# Side-chain swaps in a minibinder against a bacterial threonine transporter

The target was a bacterial threonine transporter, possibly a single domain of it.

Target sequence: MTATLHVEPFNSPLETGLRSLAILEAAFPYRYDLQRLVELDYLVVHSADVGGPESLHAALPLRAGELLVRRQLIENGLMMMMSKGLIERRVAPAGIEYVASETASPYLSSLTAPYTLRLRERAQWLVSNFHGFSTEEIRALIQRFFQRWSSEFETVKAIG

Starting binder sequence: SKGERLLRLSFNFFRRKLRELKAENGGSLSPAQEDAFYRIFRRDLEELVAEFMPDADPDELERRFRAQ

Predicted complex (target, then binder):
Amino acid sequence: MTATLHVEPFNSPLETGLRSLAILEAAFPYRYDLQRLVELDYLVVHSADVGGPESLHAALPLRAGELLVRRQLIENGLMMMMSKGLIERRVAPAGIEYVASETASPYLSSLTAPYTLRLRERAQWLVSNFHGFSTEEIRALIQRFFQRWSSEFETVKAIG
Amino acid sequence: SKGERLLRLSFNFFRRKLRELKAENGGSLSPAQEDAFYRIFRRDLEELVAEFMPDADPDELERRFRAQ
């Protein structure tokens, strides 16, 4: 019974921290605030659902409040990565931002598991496609791709 | 540009959905199903054009999608 409680994997501080680290590595030297990282964390593992490459995590409809739940999980991961010196926190006029440290790339390069290799590739794809979007624009796109279309495509299927 | 990247992502998304719908329906869509799909596609395309690519022609972009 308890083994199935890990059915929602990939959200331990190490796992969320590694995803944020890969995203910030790909974005270096740009810095992202927590809100941006929460939205990008969702997209980096659900890339196929926004027209990108094969997703790292199973396709799931985006539920209301999903990003709010992810916020605490991402914060825990960021705290872990900062404690390891892999992510740095910066105070900026608009608030707190995060950036990969100089040790991020050597660290990520030492991880050779297939999942980690794919994660770095997805982070590069993600940053290259969403660079220049505001956080609000990314939130709107997530709602468009994940919340709006699901029910409408079900109606197409029902016609047949 | 930002609009061009979104268009590419949108086309990839809708092409994947079209393939999935066909696969779930025995390999093809009925004419009514196709019409419903393209109404959703066209609405999304016009919103994207209005917000991010106001100089683009939605009719031309739809023709490009259908040709591939």
């Amino acid at each position: 019974m308890t083994a199935t409680l890990h059915v929602e994997p990939f959200n331990s501080p190490l796992e969320t921290g590694l995803r944020s680290l890969a995203i910030l590595e790909a974005a270096f030297p740009y810095r992202y605030d927590l809100q941006r990282l929460v939205e990008l964390d969702y997209l980096v593992v659900h890339s196929a659902d926004v027209g990108g490459p094969e997703s790292l995590h199973a396709a799931l409809p985006l539920r209301a409040g999903e990003l709010l739940v992810r916020r605490q999980l991402i914060e825990n991961g960021l705290m872990m990565m900062m404690s390891k010196g892999l992510i740095e926190r910066r105070v900026a006029p608009a608030g707190i931002e995060y950036v990969a440290s100089e040790t991020a790339s050597p660290y990520l390069s030492s991880l050779t598991a297939p999942y980690t290799l794919r994660l770095r590739e997805r982070a590069q794809w993600l940053v290259s496609n969403f660079h220049g979007f505001s956080t609000e624009e990314i939130r709107a796109l997530i709602q468009r791709f994940f919340q709006r279309w699901s029910s409408e495509f079900e109606t197409v299927k029902a016609i047949g | 540009s930002k609009g061009e990247r979104l268009l590419r992502l949108s086309f990839n998304f809708f092409r994947r959905k079209l393939r999935e719908l066909k696969a779930e329906n025995g390999g093809s869509l009925s004419p009514a199903q196709e019409d419903a799909f393209y109404r959703i596609f066209r609405r999304d395309l016009e919103e994207l054009v209005a917000e991010f690519m106001p100089d683009a022609d939605p009719d031309e972009l739809e023709r490009r999608f259908r040709a591939q």

The structures and binding effects described here may be plausible, but all were computed rather than measured.

## Polar contacts around target Gly132

The first candidate, the K2L and R5G variant, was predicted to lose affinity. Binder Lys2 had formed a salt bridge with target Glu137 and a hydrogen bond to the Gly132 backbone, whereas leucine kept only the contact with target Phe133. Glycine gave up binder Arg5's hydrogen bonds to the target backbone at Asn129 and His131. Losing these polar links probably explained the result, and the starting design stayed.

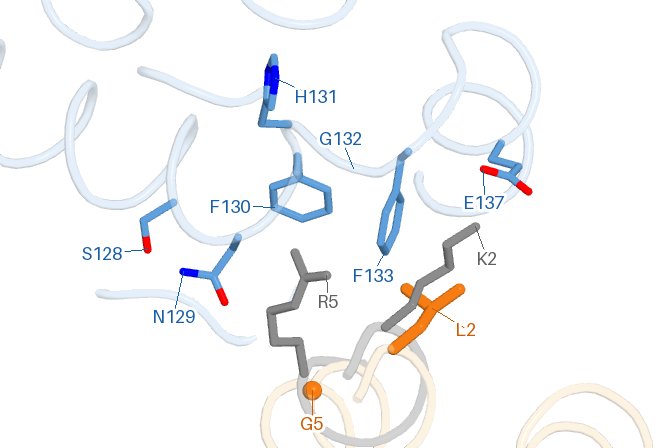
K2L and R5G near target Asn129, Phe133 and Glu137, with old side chains gray, new ones orange and target residues blue. Throughout, dashed lines are the polar contacts of just the one model drawn; only those that persist from model to model count as bonds in the text.

## The aromatic patch around target Trp149 and Phe153

According to the model, K17W with R43W likely diminished binding severely. Binder Lys17 had rested against target Phe153, and binder Arg43 had paired with target Glu152. The new candidate could not be placed reliably on the target, so crowding by two large rings was only a guess. Neither swap was kept.

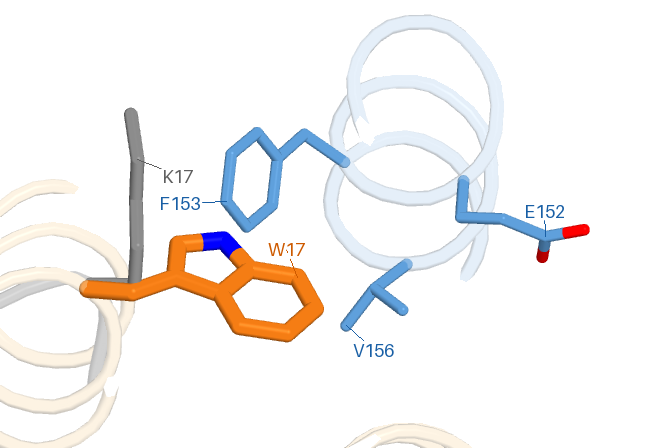
K17W beside target Glu152, Phe153 and Val156.

The computed outcome of F13Y with R43Y was a more stable complex, making this the best design so far. Binder Tyr13 kept target Asp49 and Phe153 as neighbors and hydrogen-bonded to the Phe146 backbone. Binder Tyr43 lay against target Trp149, giving up arginine's salt bridge to Glu152 but also its like-charge encounter with Arg148. Nearby, binder Asp44 gained a hydrogen bond to target Trp149, while target Arg144 switched partners from binder Asp44 to Glu47. Either swap could have been responsible.

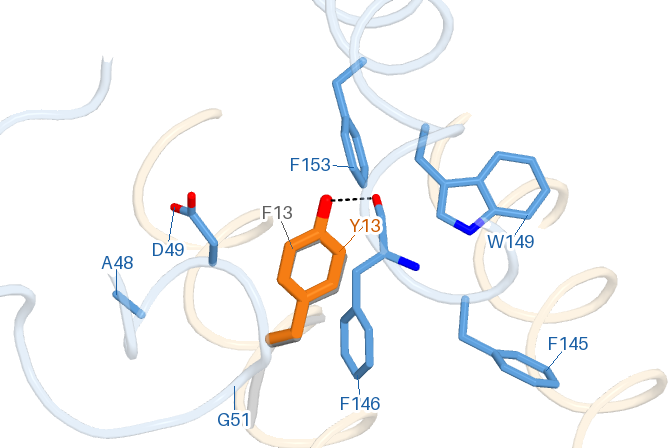
F13Y among target Asp49, Phe146, Trp149 and Phe153.

The Y13F and A36G variant was expected to lose affinity and was set aside. Removing the hydroxyl cost the hydrogen bond to target Phe146. Binder Ala36 had only grazed the target, yet binder Leu21 and Gln33 both lost their contacts with target Val156. Glycine tends to loosen helices, which might have mattered at this spot.

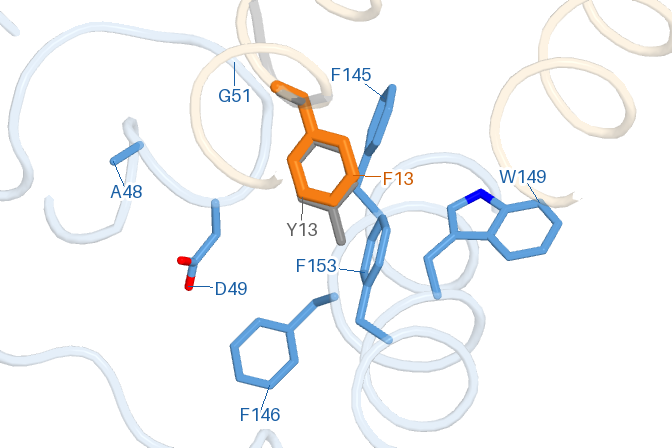
Y13F with target Asp49, Phe145, Phe146 and Phe153.

Going by the model, S10M with Y13F likely enhanced binding, and this candidate became the best design so far. The contacts offered little explanation: binder Met10 only brushed target Phe146, as serine had, while the tyrosine hydrogen bond and binder Lys2's salt bridge both disappeared. Y13F had now appeared in both a loss and a gain from the same parent, suggesting that the accompanying swaps made the difference and that the hydroxyl was dispensable.

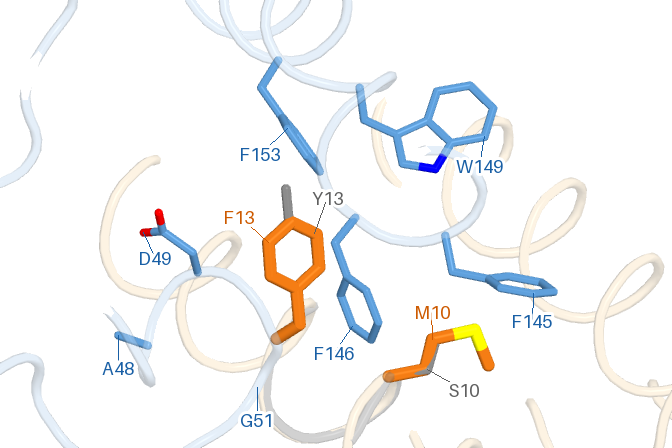
S10M and Y13F near target Phe146, Trp149 and Phe153.

The predicted effect of R16I with D44Q was to destabilize the complex, so both were dropped. Binder Arg16 had hydrogen-bonded to the target backbone at Ala48 and Gly52, which an isoleucine side chain cannot do. Binder Gln44 reproduced aspartate's contacts with target Phe145 and Trp149, including the hydrogen bond. That made the missing arginine the likelier cause.

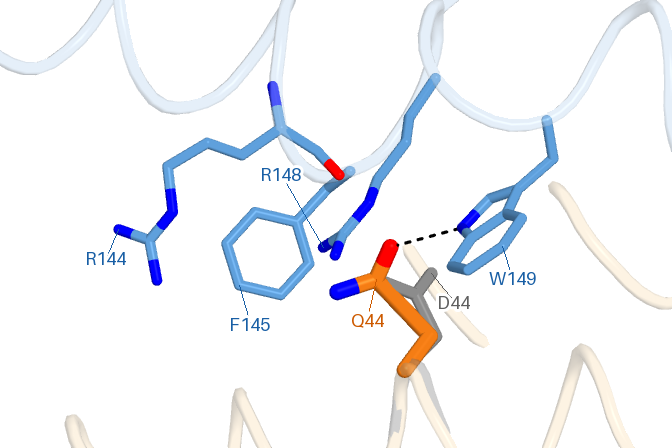
D44Q beside target Arg144, Phe145, Arg148 and Trp149.

The F13H and L21F variant lost affinity in the model and was not kept. Binder Phe13 had touched target Asp49, Phe146 and Phe153, but the smaller, more polar histidine retained only Phe146. Binder Phe21 preserved leucine's contacts with target Val156 and Lys157 and also reached Phe153. Apparently that did not make up for a less completely filled site at position 13.

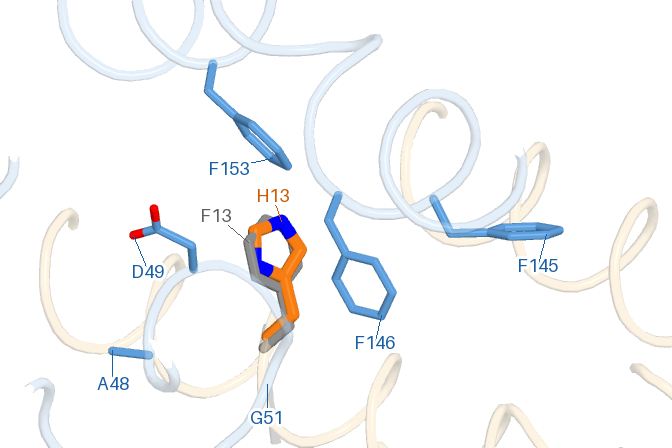
F13H among target Asp49, Phe146 and Phe153.

The prediction for R5T with D44M was that binding likely weakened, leaving the best design so far unchanged. Binder Thr5 still touched target Asn129 but lacked arginine's hydrogen bonds to the Ser128 and His131 backbone. Binder Met44 lay along target Arg148, Trp149 and Glu152, without aspartate's hydrogen bond to the tryptophan. Binder Met10 and Phe13 gained contact with target Trp149, but the lost polar links may have counted for more.

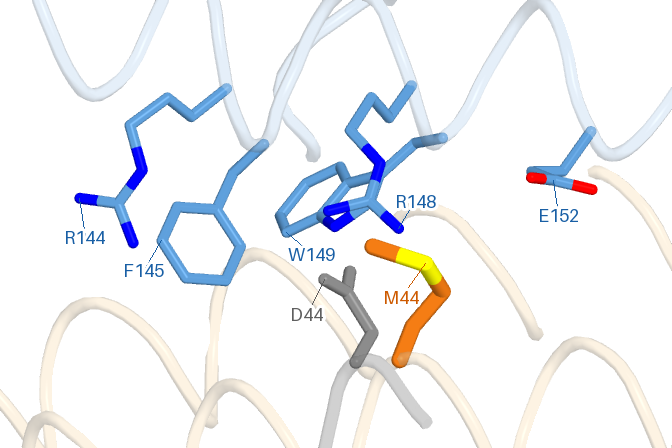
D44M next to target Arg148, Trp149 and Glu152.

## The helix end around target Val156

The modelled outcome of L21G with A36L was a much less stable complex, and the pair was discarded. Glycine removed binder Leu21's contacts with target Val156 and Lys157, and may also have softened the binder's first helix. Binder Leu36 did reach target Thr155, Val156 and Ile159, but binder Leu9 and Phe13 both lost touch with target Phe146. New contact at the rim seemed a poor trade for those losses.

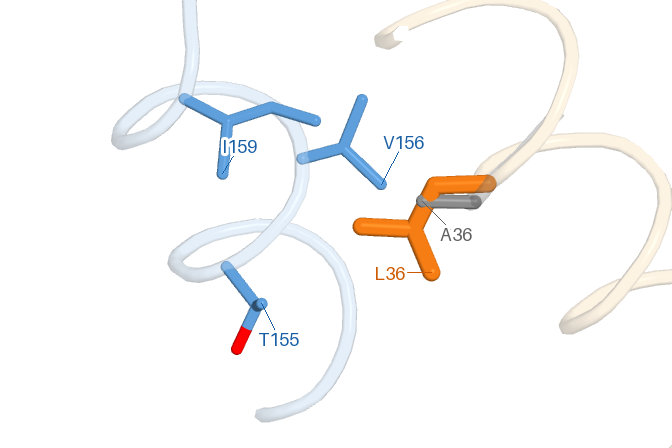
A36L facing target Thr155, Val156 and Ile159.

The K17R and A36R variant was predicted to keep roughly the affinity of the best design so far, which it did not replace. Where alanine had made little contact, binder Arg36 formed a salt bridge with target Glu152, hydrogen-bonded to Thr155 and leaned on Val156 and Ile159. Binder Arg17 stayed against target Phe153 but brought its positive charge near Lys157. The effects may have cancelled, or both may have been small, as is common for exposed charges.

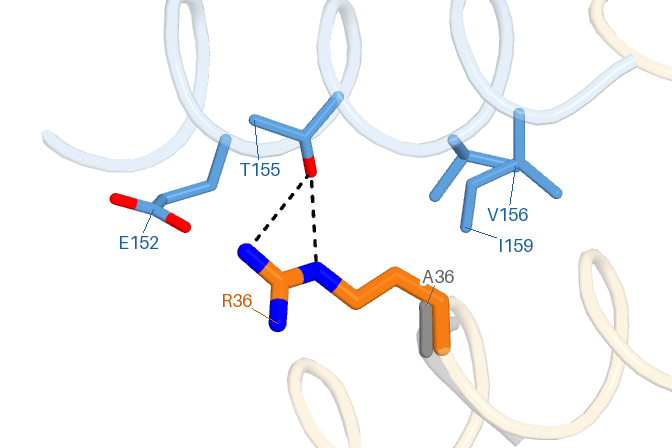
A36R with target Glu152, Thr155, Val156 and Ile159.

## The surface around target Ala48 and Phe130

By the model's account, R16Y with K17M likely reduced binding sharply, so neither was retained. Binder Tyr16 merely skimmed target Asp49 and Leu60, losing arginine's backbone hydrogen bonds, and binder Asn12 also lost its bond to target Gly51. Binder Met17 kept lysine's contact with target Phe153, although binder Phe13 lost its own. As with R16I, the result pointed toward a need for hydrogen-bond donors that reach this stretch of target backbone.

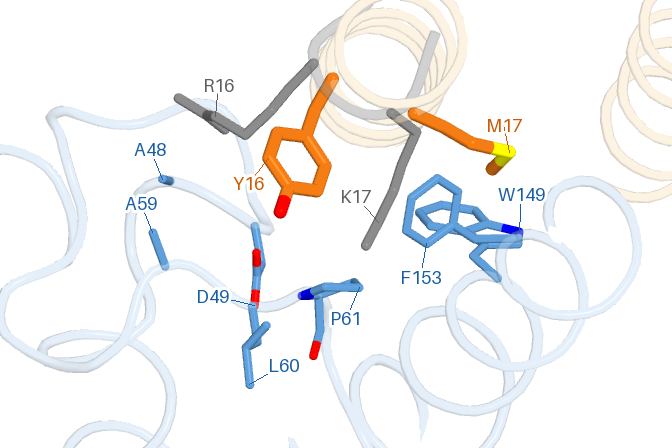
R16Y and K17M near target Ala48, Asp49, Leu60 and Phe153.

The computed result of L9Y with F13N was a large destabilization, and this candidate was dropped too. Binder Leu9 had nestled among target Trp125, Asn129, Phe130 and Phe146, with binder Phe13 one helical turn away. No dependable bound structure emerged. Tyrosine may have been too bulky for the leucine site, and asparagine too small and polar for the aromatic surface.

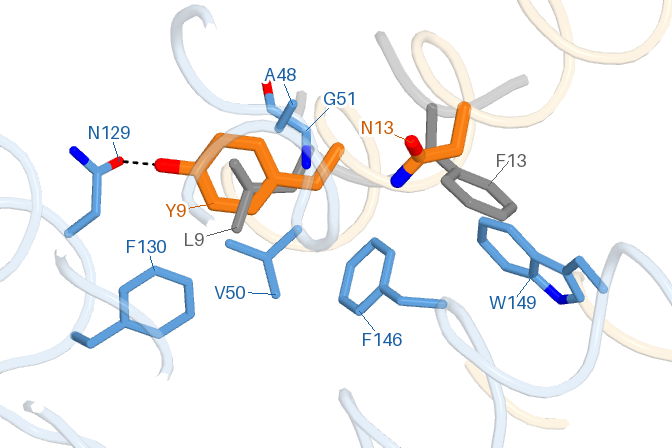
L9Y and F13N with target Asn129, Phe130, Phe146 and Trp149.

## The binder's second helix opposite target Arg148

The Y43R and D44G variant was predicted to gain affinity and became the best design so far. Binder Arg43 traded tyrosine's contact with target Trp149 for the salt bridge to Glu152, despite nearby Arg148. Binder Gly44 made only glancing contact, giving up aspartate's hydrogen bond to target Trp149. Elsewhere, binder Met10 settled against that tryptophan and binder Lys2 regained target Glu137. Removing the side chain at 44 may have let the helices seat better, but neither swap was tested alone.

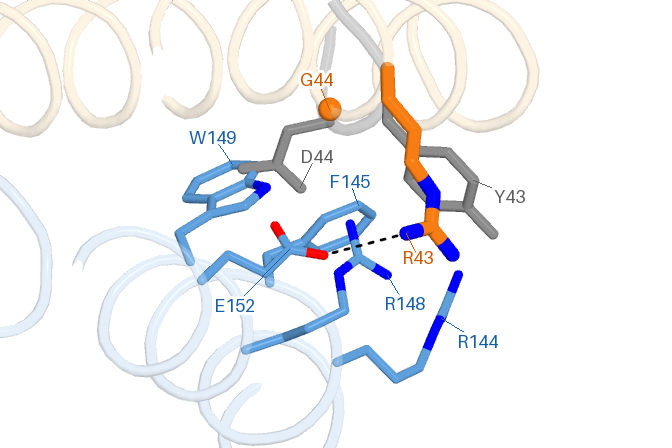
Y43R and D44G opposite target Arg148, Trp149 and Glu152.

The model indicated that I40V with G44A likely diminished binding greatly, so neither was carried forward. Binder Val40 touched target Glu152 and Phe153 as isoleucine had, and binder Ala44 made firmer contact with target Trp149 than glycine. Farther along, binder Gln33 lost its hydrogen bond and packing with target Val156. The second helix might have shifted, although the contacts did not fully explain so large a drop.

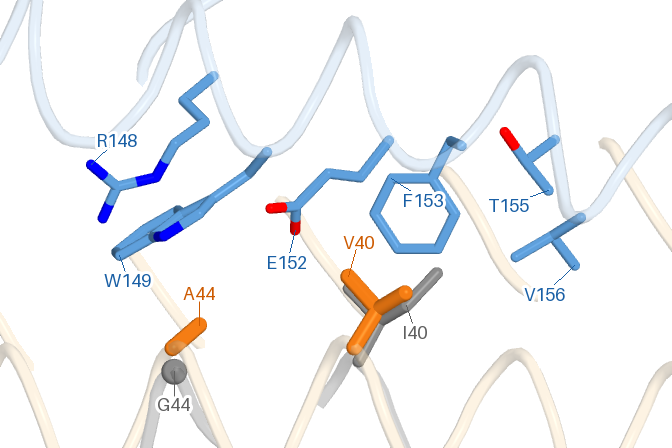
I40V and G44A beside target Trp149, Glu152, Phe153 and Val156.

## The binder's first helix beside target Asn129

The expected outcome of K2Y with L9E was a far less stable complex, and both swaps were rejected. The model found no trustworthy arrangement for this candidate. Binder Leu9 had been lying against target Trp125, Asn129 and Phe130, where burying a carboxylate would probably be costly. Tyrosine also lacked the charge that binder Lys2 had offered target Glu137.

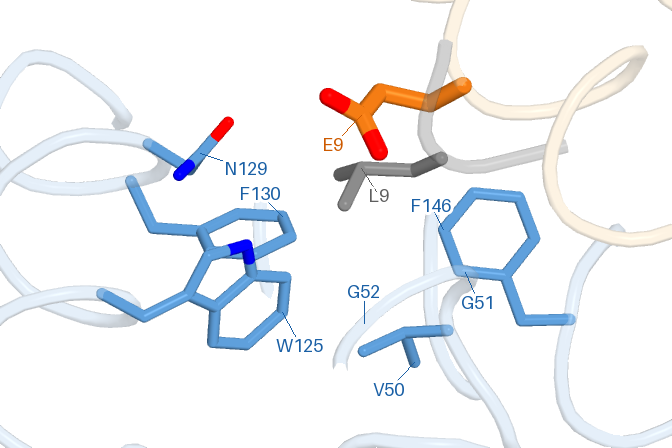
L9E among target Trp125, Asn129, Phe130 and Phe146.

The K2Y and R5H variant was computed to lose affinity and was not adopted. Binder Tyr2 kept the hydrogen bond to target Gly132 and the contact with Phe133, but not the salt bridge to Glu137. Binder His5 hardly reached the target, whereas arginine had bonded to its backbone at Ser128, Asn129 and His131. As in the glycine and threonine candidates, a shorter residue at position 5 seemed unable to span the gap.

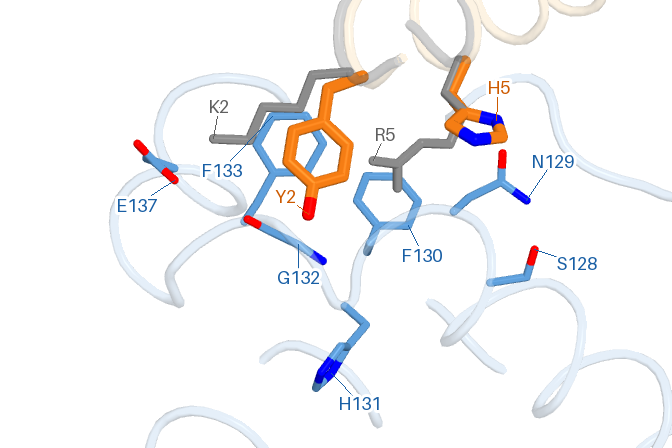
K2Y and R5H near target Ser128, Asn129, Gly132 and Glu137.

## The whole interface

The best design overall was the candidate produced by Y43R and D44G. Because positions 13 and 43 had reverted, it differed from the start only by S10M and D44G. It was predicted to bind far better than the starting design, with a confidently modelled interface.

Final binder sequence: SKGERLLRLMFNFFRRKLRELKAENGGSLSPAQEDAFYRIFRRGLEELVAEFMPDADPDELERRFRAQ

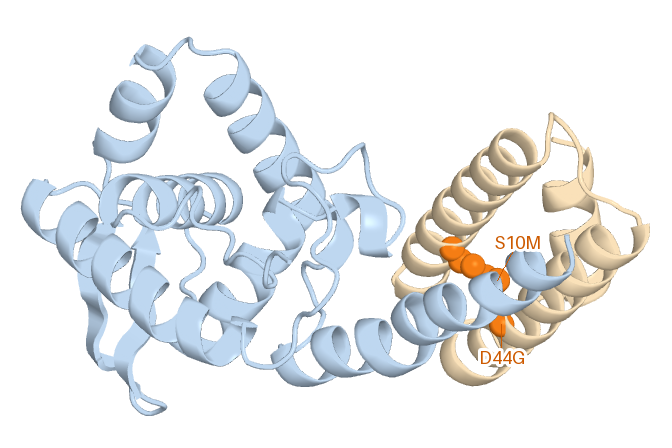
The final complex, with the target pale blue, the binder pale orange and the S10M and D44G positions as orange spheres.

The predictions favored a hydrophobic center. Binder Met10, Phe13, Phe14, Phe37 and Ile40 covered the target's aromatic patch around Trp149 and Phe153. To one side, binder Leu6 met target Phe133 and Leu141, and binder Leu9 met target Trp125 and Phe130. To the other, binder Leu21 covered target Val156. Binder position 13 accepted phenylalanine or tyrosine, and the best design had glycine at 44 alongside Arg43.

Around that center, the predictions favored long polar side chains on the binder: Arg5 and Arg16 to donate hydrogen bonds to the target backbone, supported by Asn12 and Gln33, and Lys2 and Arg43 to pair with target Glu137 and Glu152.

Since the swaps came in pairs, advice on any single position remained an inference. With that caveat, the predictions argued against replacing binder Arg5 or Arg16, putting charge or extra bulk at 9, using smaller polar residues at 13, or stripping the side chain from 21. They also cautioned against adding tryptophans at 17 and 43 together, or assuming that small changes at 40 and 44 would be harmless.